Side-chain preferences at an antibody interface with a DUF4250 protein

A protein surface that mixes charged, polar and nonpolar groups poses a problem of compensation: a binder must cover the nonpolar patches while supplying partners for the polar groups it removes from water. The site considered here, on a DUF4250 domain-containing protein from Gammaproteobacteria, is such a surface, spanning helix, strand and acidic loops. All structures and outcomes below are computed, and none has been checked by experiment.

The target sequence is: MLSKNNIDTIDINILISVVNMKLRNDYRSLETLCSSFEIDQQCLITRLAKEGYVYDEEHKHFYHPEK

The starting antibody Fv is: VH: QVQLVQSGAEVKKPGASVKVSCKASGYTFTRYRINWVRQATGQGLEWMGWIDARYGGTGYAQKFQGRVTMTRNTSISTAYMELSSLRSEDTAVYYCARGGPGRLNLALEYWGQGTTVTVSS VL: QSVLTQPPSVSAAPGQKVTISCSGSSSKFEFLVISWYQQLPGTAPKLLIYDDKQRPSGIPDRFSGSKSGTSATLGITGLQTGDEADYYCGTLLWNGRSRWVFGGGTKLTVL

The predicted pose of the binder on its target:
């Protein structure tokens, strides 16, 4: 599902859910998640930020300040 | 109407510390980070760091790591930036700034009026 | 060592159009989102453009933004003497943590 080829086109609700689940369960950092799926970290951050999501580096998840 | 109102101008000697405040109003303070940006006379904008208003976590620019401390008091919706071991090159206007909502979080939409800090012997 | 490079100055006469460039040298520039700020003398910066080309409420449409390749451009048409200011591009960059990066600024002189 998640890959470098579809990161710009995945439904945002699916993208945020999958990324947060992987960070919670499988990966210790955004860096290791991104390298494992061959995704550029800046690209992922930017894609989610365009939808209002901010990365909490301390708790290692993306959240939306207004939701 | 979001507002960020900063404390008044400061004059300091080298080696001292300065603490600038930024009082927020018109929004839920704990929902947004506060960024600090400074500007020396005739120079560009230099980002210093942010503070997460809810949790107090910070991210500092490497240049200031070890000299800057950013804090907040959520009960009065106020963020603080303290810079220690001041040098003459720290003479600048210091701004607090906040990102906008939604897609505007990729821009600094709201700015304080600036606080002039002068470091001179 | 700037991630974002701007010309130090530009000038044009009232009524004319000017463009201000903001160039990145990184292959990651396409993933960056550029914002533009106007700083009138003695004042705080003011957001002009976000998300490369969007205007926040209250910014007239004679201000425009675009981004292509490794460069972003602020366009100002119908120049007025009140447009004389410093202009900065900025981006939110990820390098282990989120951080803001600004271009060096461009001084616009209106003849």
């Amino acid at each position: 599902m998640l890959s470098k080829n579809n990161i710009d086109t995945i439904d945002i609700n699916i993208l945020i859910s999958v990324v947060n689940m992987k960070l919670r369960n499988d990966y210790r950092s955004l860096e290791t998640l991104c390298s494992s799926f061959e995704i550029d970290q800046q690209c992922l951050i930017t894609r989610l930020a365009k939808e209002g999501y901010v990365y909490d580096e301390e708790h290692k998840h993306f959240y939306h300040p207004e939701k | 109407q979001v507002q960020l109102v900063q404390s008044g101008a400061e004059v300091k000697k080298p080696g001292a510390s300065v603490k600038v405040s930024c009082k927020a109003s018109g929004y839920t303070f704990t929902r947004y980070r506060i960024n600090w940006v400074r500007q020396a006379t005739g120079q560009g904008l230099e980002w210093m760091g942010w503070i997460d208003a809810r949790y107090g976590g910070t991210g500092y620019a490497q240049k200031f790591q070890g000299r800057v401390t950013m804090t907040r008091n959520t009960s009065i919706s106020t963020a603080y930036m303290e810079l220690s071991s001041l040098r003459s090159e720290d003479t600048a206007v210091y701004y607090c700034a906040r990102g906008g909502p939604g897609r505007l979080n990729l821009a600094l939409e709201y700015w304080g009026q600036g606080t002039t800090v002068t470091v001179s012997s | 060592q700037s991630v974002l490079t701007q010309p130090p100055s530009v000038s044009a006469a009232p009524g004319q159009k000017v463009t201000i460039s903001c160039s990145g040298s990184s292959s990651k520039f396409e993933f960056l989102v550029i914002s533009w700020y106007q700083q009138l003398p003695g004042t705080a910066p003011k957001l002009l453009i976000y998300d490369d080309k969007q205007r926040p409420s209250g910014i007239p449409d004679r201000f425009s933004g675009s981004k292509s390749g490794t460069s972003a451009t602020l366009g100002i048409t119908g120049l007025q003497t009140g447009d004389e200011a410093d202009y900065y591009c900025g981006t939110l960059l990820w390098n282990g943590r989120s951080r803001w990066v600004f271009g060096g600024g461009t001084k616009l002189t209106v003849l």

Residues are numbered sequentially along each chain, not by an antibody convention. Each mutant is ranked against the running best, initially the starting design, and its edits are carried forward only where stated.

Introduced into the running best, light-chain Trp94→Met produces a predicted loss in binding. The indole lies against target Leu30, Gln41, Ile45, Tyr55 and Glu57 and hydrogen-bonds to Gln41. Methionine packs only against Gln42 and Ile45, although its backbone bonds to Gln41 and Gln42. A slender, flexible side chain probably cannot replace so broad a ring.

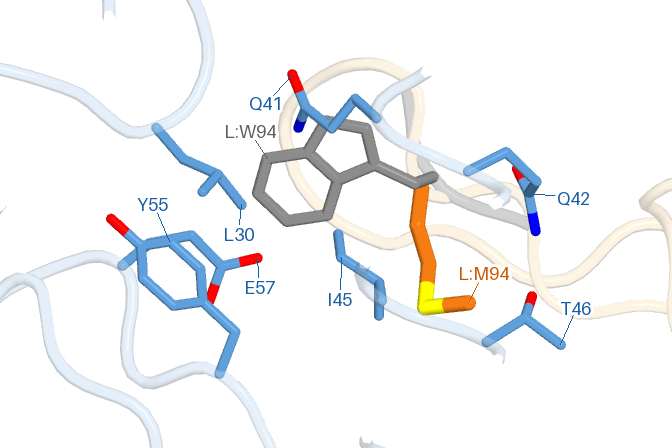
Light-chain Trp94→Met, with the old side chain gray, the new one orange, and target residues including Leu30, Gln41, Ile45 and Tyr55 blue. Dashes in these pictures mark polar contacts in a single prediction; the discussion ignores those that don't recur across predictions.

Taken on its own, light-chain Phe31→Leu appears binding-neutral in the prediction. Phenylalanine rests on target Asp40, Gln42 and Cys43, and its backbone bonds to Thr46, whereas leucine only grazes this patch. These contacts seem to contribute little.

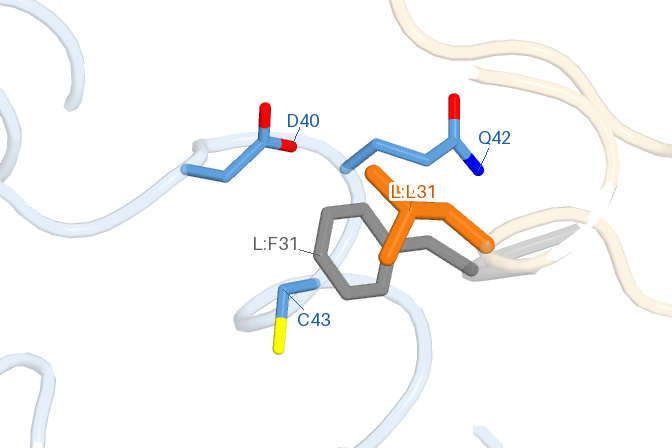
Light-chain Phe31→Leu beside target Asp40, Gln42 and Cys43.

The binder is altered by heavy-chain Tyr32→Val and light-chain Ser98→Tyr. Its modelled grip stays about as it was. Valine gives up target Pro65 and Glu66, and heavy-chain Arg31 and Arg33 lose their salt bridges. The new tyrosine, however, lies against target Ile45, Val54 and Tyr55 and bonds to the Tyr55 backbone. Gains may offset losses, but neither edit is isolated.

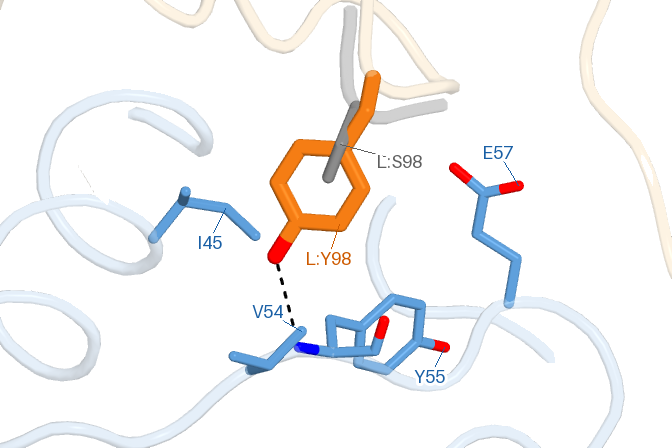
Light-chain Ser98→Tyr beside target Ile45, Val54, Tyr55 and Glu57.

Given light-chain Lys28→Gln, the mutant is expected to roughly equal the running best in binding. The neutral amide forfeits lysine's salt bridge to target Asp40. That pair may be worth little, as is common where water competes for both charges.

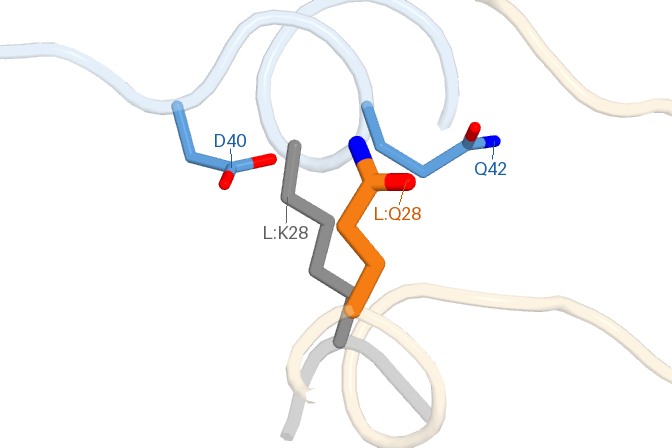
Light-chain Lys28→Gln beside target Asp40 and Gln42.

The light-chain Ser98→Asn mutant's predicted grip is tighter than before, and it becomes the running best. Both residues bond through their backbone to target Glu57, while serine's side-chain hydrogen bond to that residue disappears. The contacts do not explain the gain.

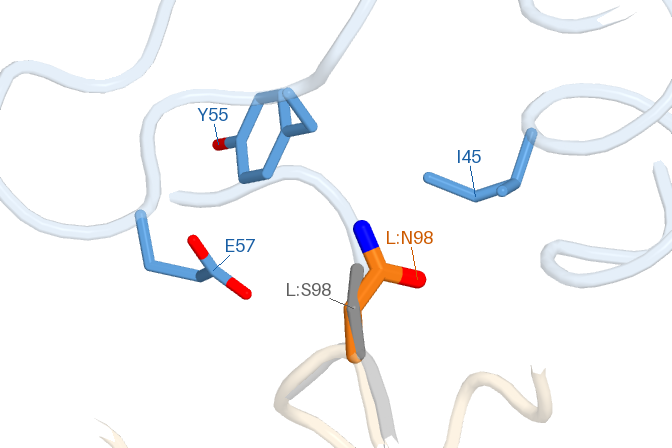
Light-chain Ser98→Asn beside target Ile45, Tyr55 and Glu57.

Introduced together, light-chain Lys28→Arg and Leu93→Thr produce a computed loss in binding. Arginine preserves the salt bridge to target Asp40, and threonine, like leucine, only brushes Gln42. Elsewhere, heavy-chain Arg103 loses a salt bridge that it makes to target Glu51 in the running best, and the light-chain Leu92 backbone releases Gln42. The cost may be indirect and cannot be assigned to either edit.

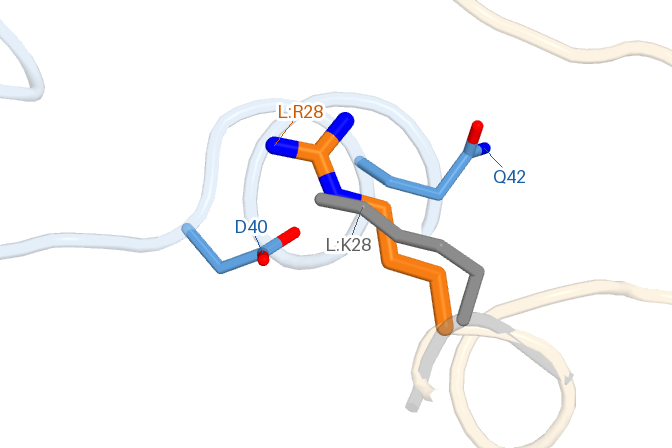
Light-chain Lys28→Arg beside target Asp40 and Gln42.

Taken alone, light-chain Phe31→Tyr appears neutral for predicted binding. Tyrosine reproduces the packing against target Asp40, Gln42 and Cys43 and the backbone bond to Thr46. Its added hydroxyl finds no partner on the target.

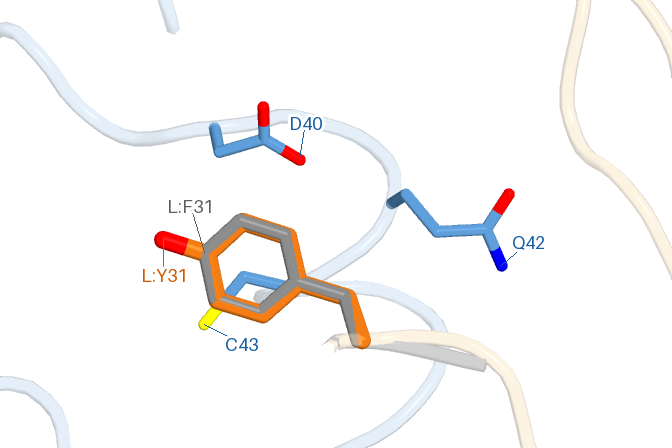
Light-chain Phe31→Tyr beside target Asp40, Gln42 and Cys43.

The binder is altered by light-chain Gly96→Tyr. Its predicted grip is thereby greatly loosened. Glycine scarcely meets target Glu57, and the mutant cannot be placed reliably on the target, so its contacts are unknown. The third light-chain loop may need glycine's small size or backbone freedom here.

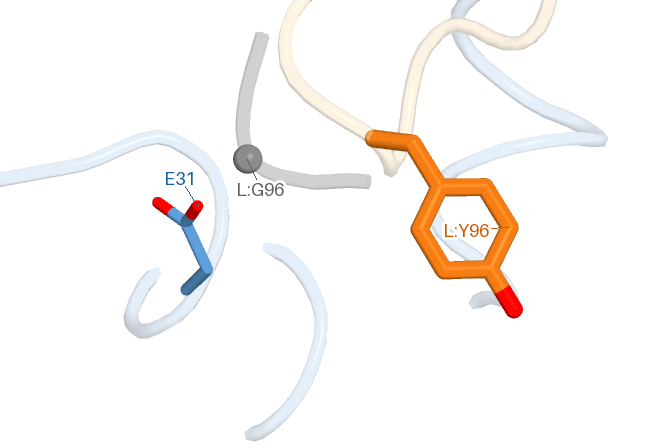
Light-chain Gly96→Tyr, overlaid on the earlier design's pose, with target Glu31.

Given heavy-chain Arg31→His, the mutant is expected to fall short of the running best in binding. Arginine rests on target Pro65 and pairs with Glu66. Histidine stays against Pro65 and bonds to its backbone but loses the salt bridge, plausibly because it is shorter and mostly uncharged. Neighbouring heavy-chain Tyr32 also leaves Pro65.

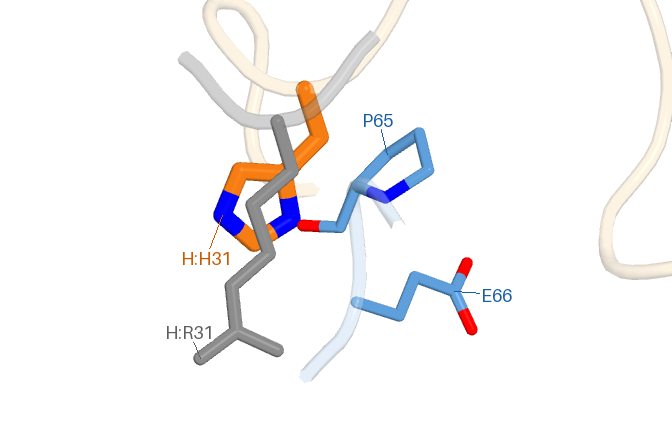
Heavy-chain Arg31→His beside target Pro65 and Glu66.

The heavy-chain Arg103→Tyr mutant's modelled grip is looser than before. Arginine lies along target Lys50 despite their like charges, bonds to its backbone and pairs with Glu51. Tyrosine retains only the packing, and heavy-chain Leu106 parts from Lys50. Arginine's polar contacts together seem to outweigh the repulsion.

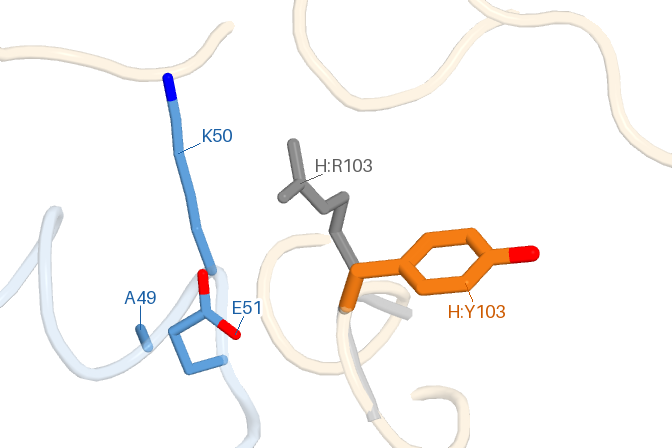
Heavy-chain Arg103→Tyr beside target Ala49, Lys50 and Glu51.

Introduced into the running best, heavy-chain Arg33→Trp produces a large predicted loss in binding. Arginine bonds to the backbone of target Tyr55 and pairs with Glu57, whereas tryptophan bonds to Tyr63 instead. Light-chain Arg97 takes up a salt bridge to Glu57, but those to target Asp40 and Glu51 lapse. A bulky neutral ring is probably ill suited to a spot offering a carbonyl and a carboxylate.

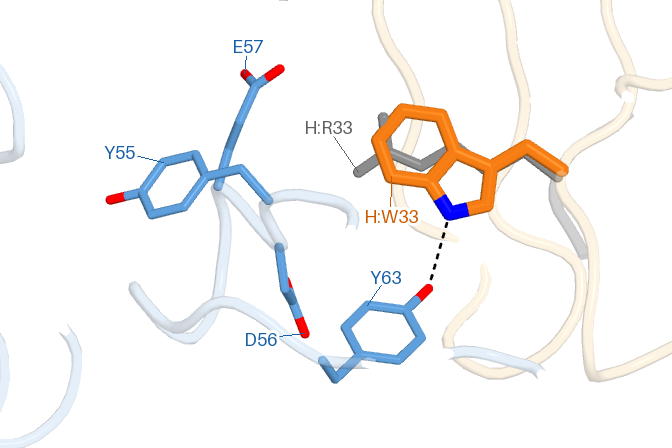
Heavy-chain Arg33→Trp beside target Tyr55, Asp56, Glu57 and Tyr63.

Taken on its own, light-chain Val33→Ala appears to favor binding in the prediction, and it is carried forward. Valine skims target Thr46 and Lys50, and alanine only Thr46. Heavy-chain Asn105 now packs against target Ala49, and light-chain Asp51 against Lys50, although heavy-chain Arg103 loses its bridge to Glu51. The smaller side chain may let surrounding residues settle closer.

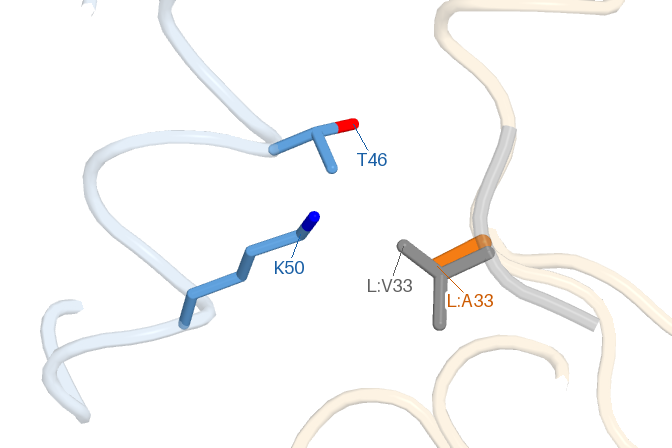
Light-chain Val33→Ala beside target Thr46 and Lys50.

The binder is altered by light-chain Leu93→Tyr and Arg99→Ser. Its computed grip is thereby tightened, and both edits join the running best. Position 93 still only brushes target Gln42, and position 99 has no stable contact before or after. Light-chain Lys28 and Trp94 gain packing against Gln42, and heavy-chain Arg103 regains Glu51. This suggests an adjustment of the loop, for which neither edit can take sole credit.

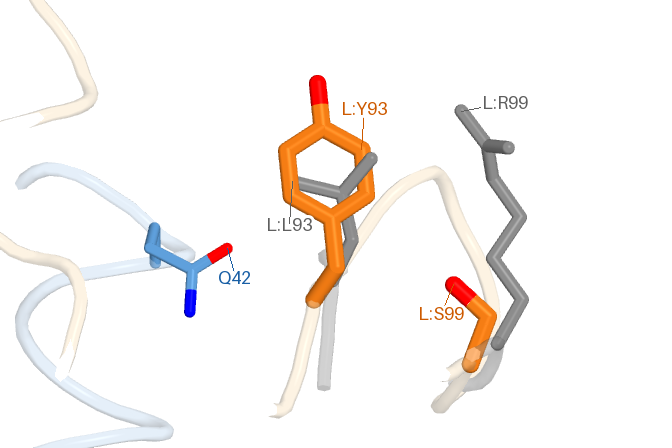
Light-chain Leu93→Tyr and Arg99→Ser with target Gln42.

Given heavy-chain Arg33→Val and light-chain Trp94→Val, the mutant is expected to fall far short of the running best in binding. The heavy-chain valine loses the bonds to target Tyr55 and Glu57. The light-chain valine keeps Gln41, Gln42 and Ile45 but no longer reaches Leu30, Tyr55 or Glu57. The shares cannot be separated, though the result agrees with the single edits at both positions.

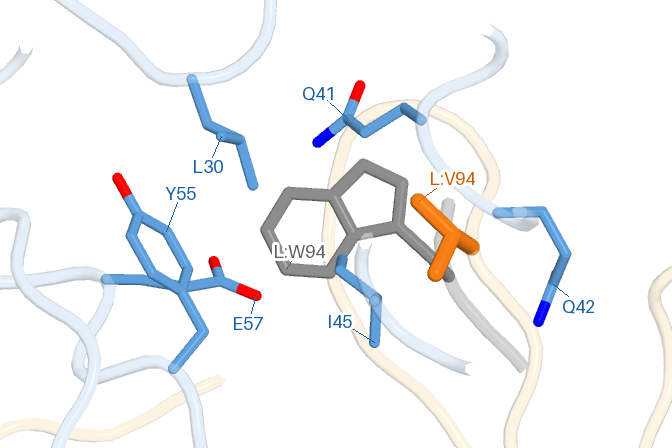
Light-chain Trp94→Val with target Leu30, Gln41, Gln42, Ile45, Tyr55 and Glu57.

The heavy-chain Tyr32→Leu mutant's predicted grip is looser than before. Leucine touches target Glu66 but lacks tyrosine's hydrogen bond to it and its packing against Pro65. Heavy-chain Arg31 and Arg33 also exchange contacts, respectively losing the Glu66 salt bridge and the bond to the target Tyr55 backbone. Tyrosine may organize this loop, in which case the accompanying light-chain edit perhaps masked the cost of valine earlier.

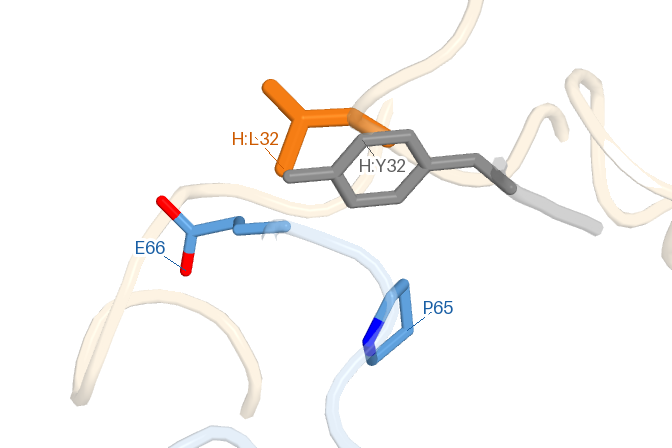
Heavy-chain Tyr32→Leu beside target Pro65 and Glu66.

Introduced into the running best, light-chain Asn98→Arg produces essentially no net change in predicted binding. In this background, the asparagine side chain bonds to target Glu57 and the Tyr55 backbone. Arginine trades these bonds for packing against Val54, apparently an even exchange, and keeps the backbone bond to Glu57 common to every residue tried here.

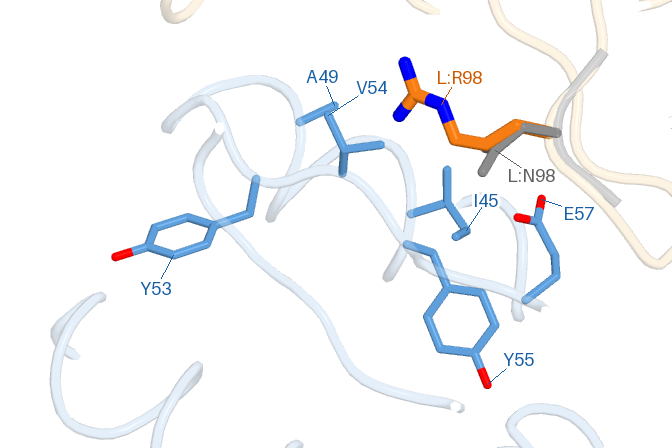
Light-chain Asn98→Arg with target residues including Val54, Tyr55 and Glu57.

The best design overall carries light-chain Val33→Ala, Leu93→Tyr, Ser98→Asn and Arg99→Ser. It ranks far above the start in predicted binding, and its interface is modelled with confidence.

Its sequence is: VH: QVQLVQSGAEVKKPGASVKVSCKASGYTFTRYRINWVRQATGQGLEWMGWIDARYGGTGYAQKFQGRVTMTRNTSISTAYMELSSLRSEDTAVYYCARGGPGRLNLALEYWGQGTTVTVSS VL: QSVLTQPPSVSAAPGQKVTISCSGSSSKFEFLAISWYQQLPGTAPKLLIYDDKQRPSGIPDRFSGSKSGTSATLGITGLQTGDEADYYCGTLYWNGRNSWVFGGGTKLTVL

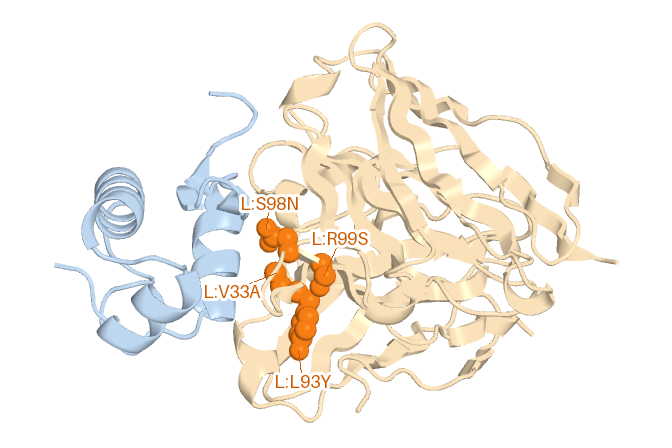
The final complex, with the target pale blue, the binder pale orange and side chains differing from the start as orange spheres.

For this target, the predictions favor a broad aromatic at light-chain 94, spanning target Leu30, Ile45 and Tyr55, and arginine at heavy-chain 33, engaging Glu57 and the Tyr55 backbone. They also favor heavy-chain Arg31 and Tyr32 against target Pro65 and Glu66, and heavy-chain Arg103 against Lys50 and Glu51, all side chains that combine packing with polar bonding.

On the light chain, the predictions prefer a small alanine at 33, asparagine at 98, and Tyr93 together with Ser99, while tolerating glutamine at 28 and leucine or tyrosine at 31. They argue against placing a bulky ring at light-chain Gly96, shrinking light-chain Trp94, or exchanging these heavy-chain arginines for neutral residues.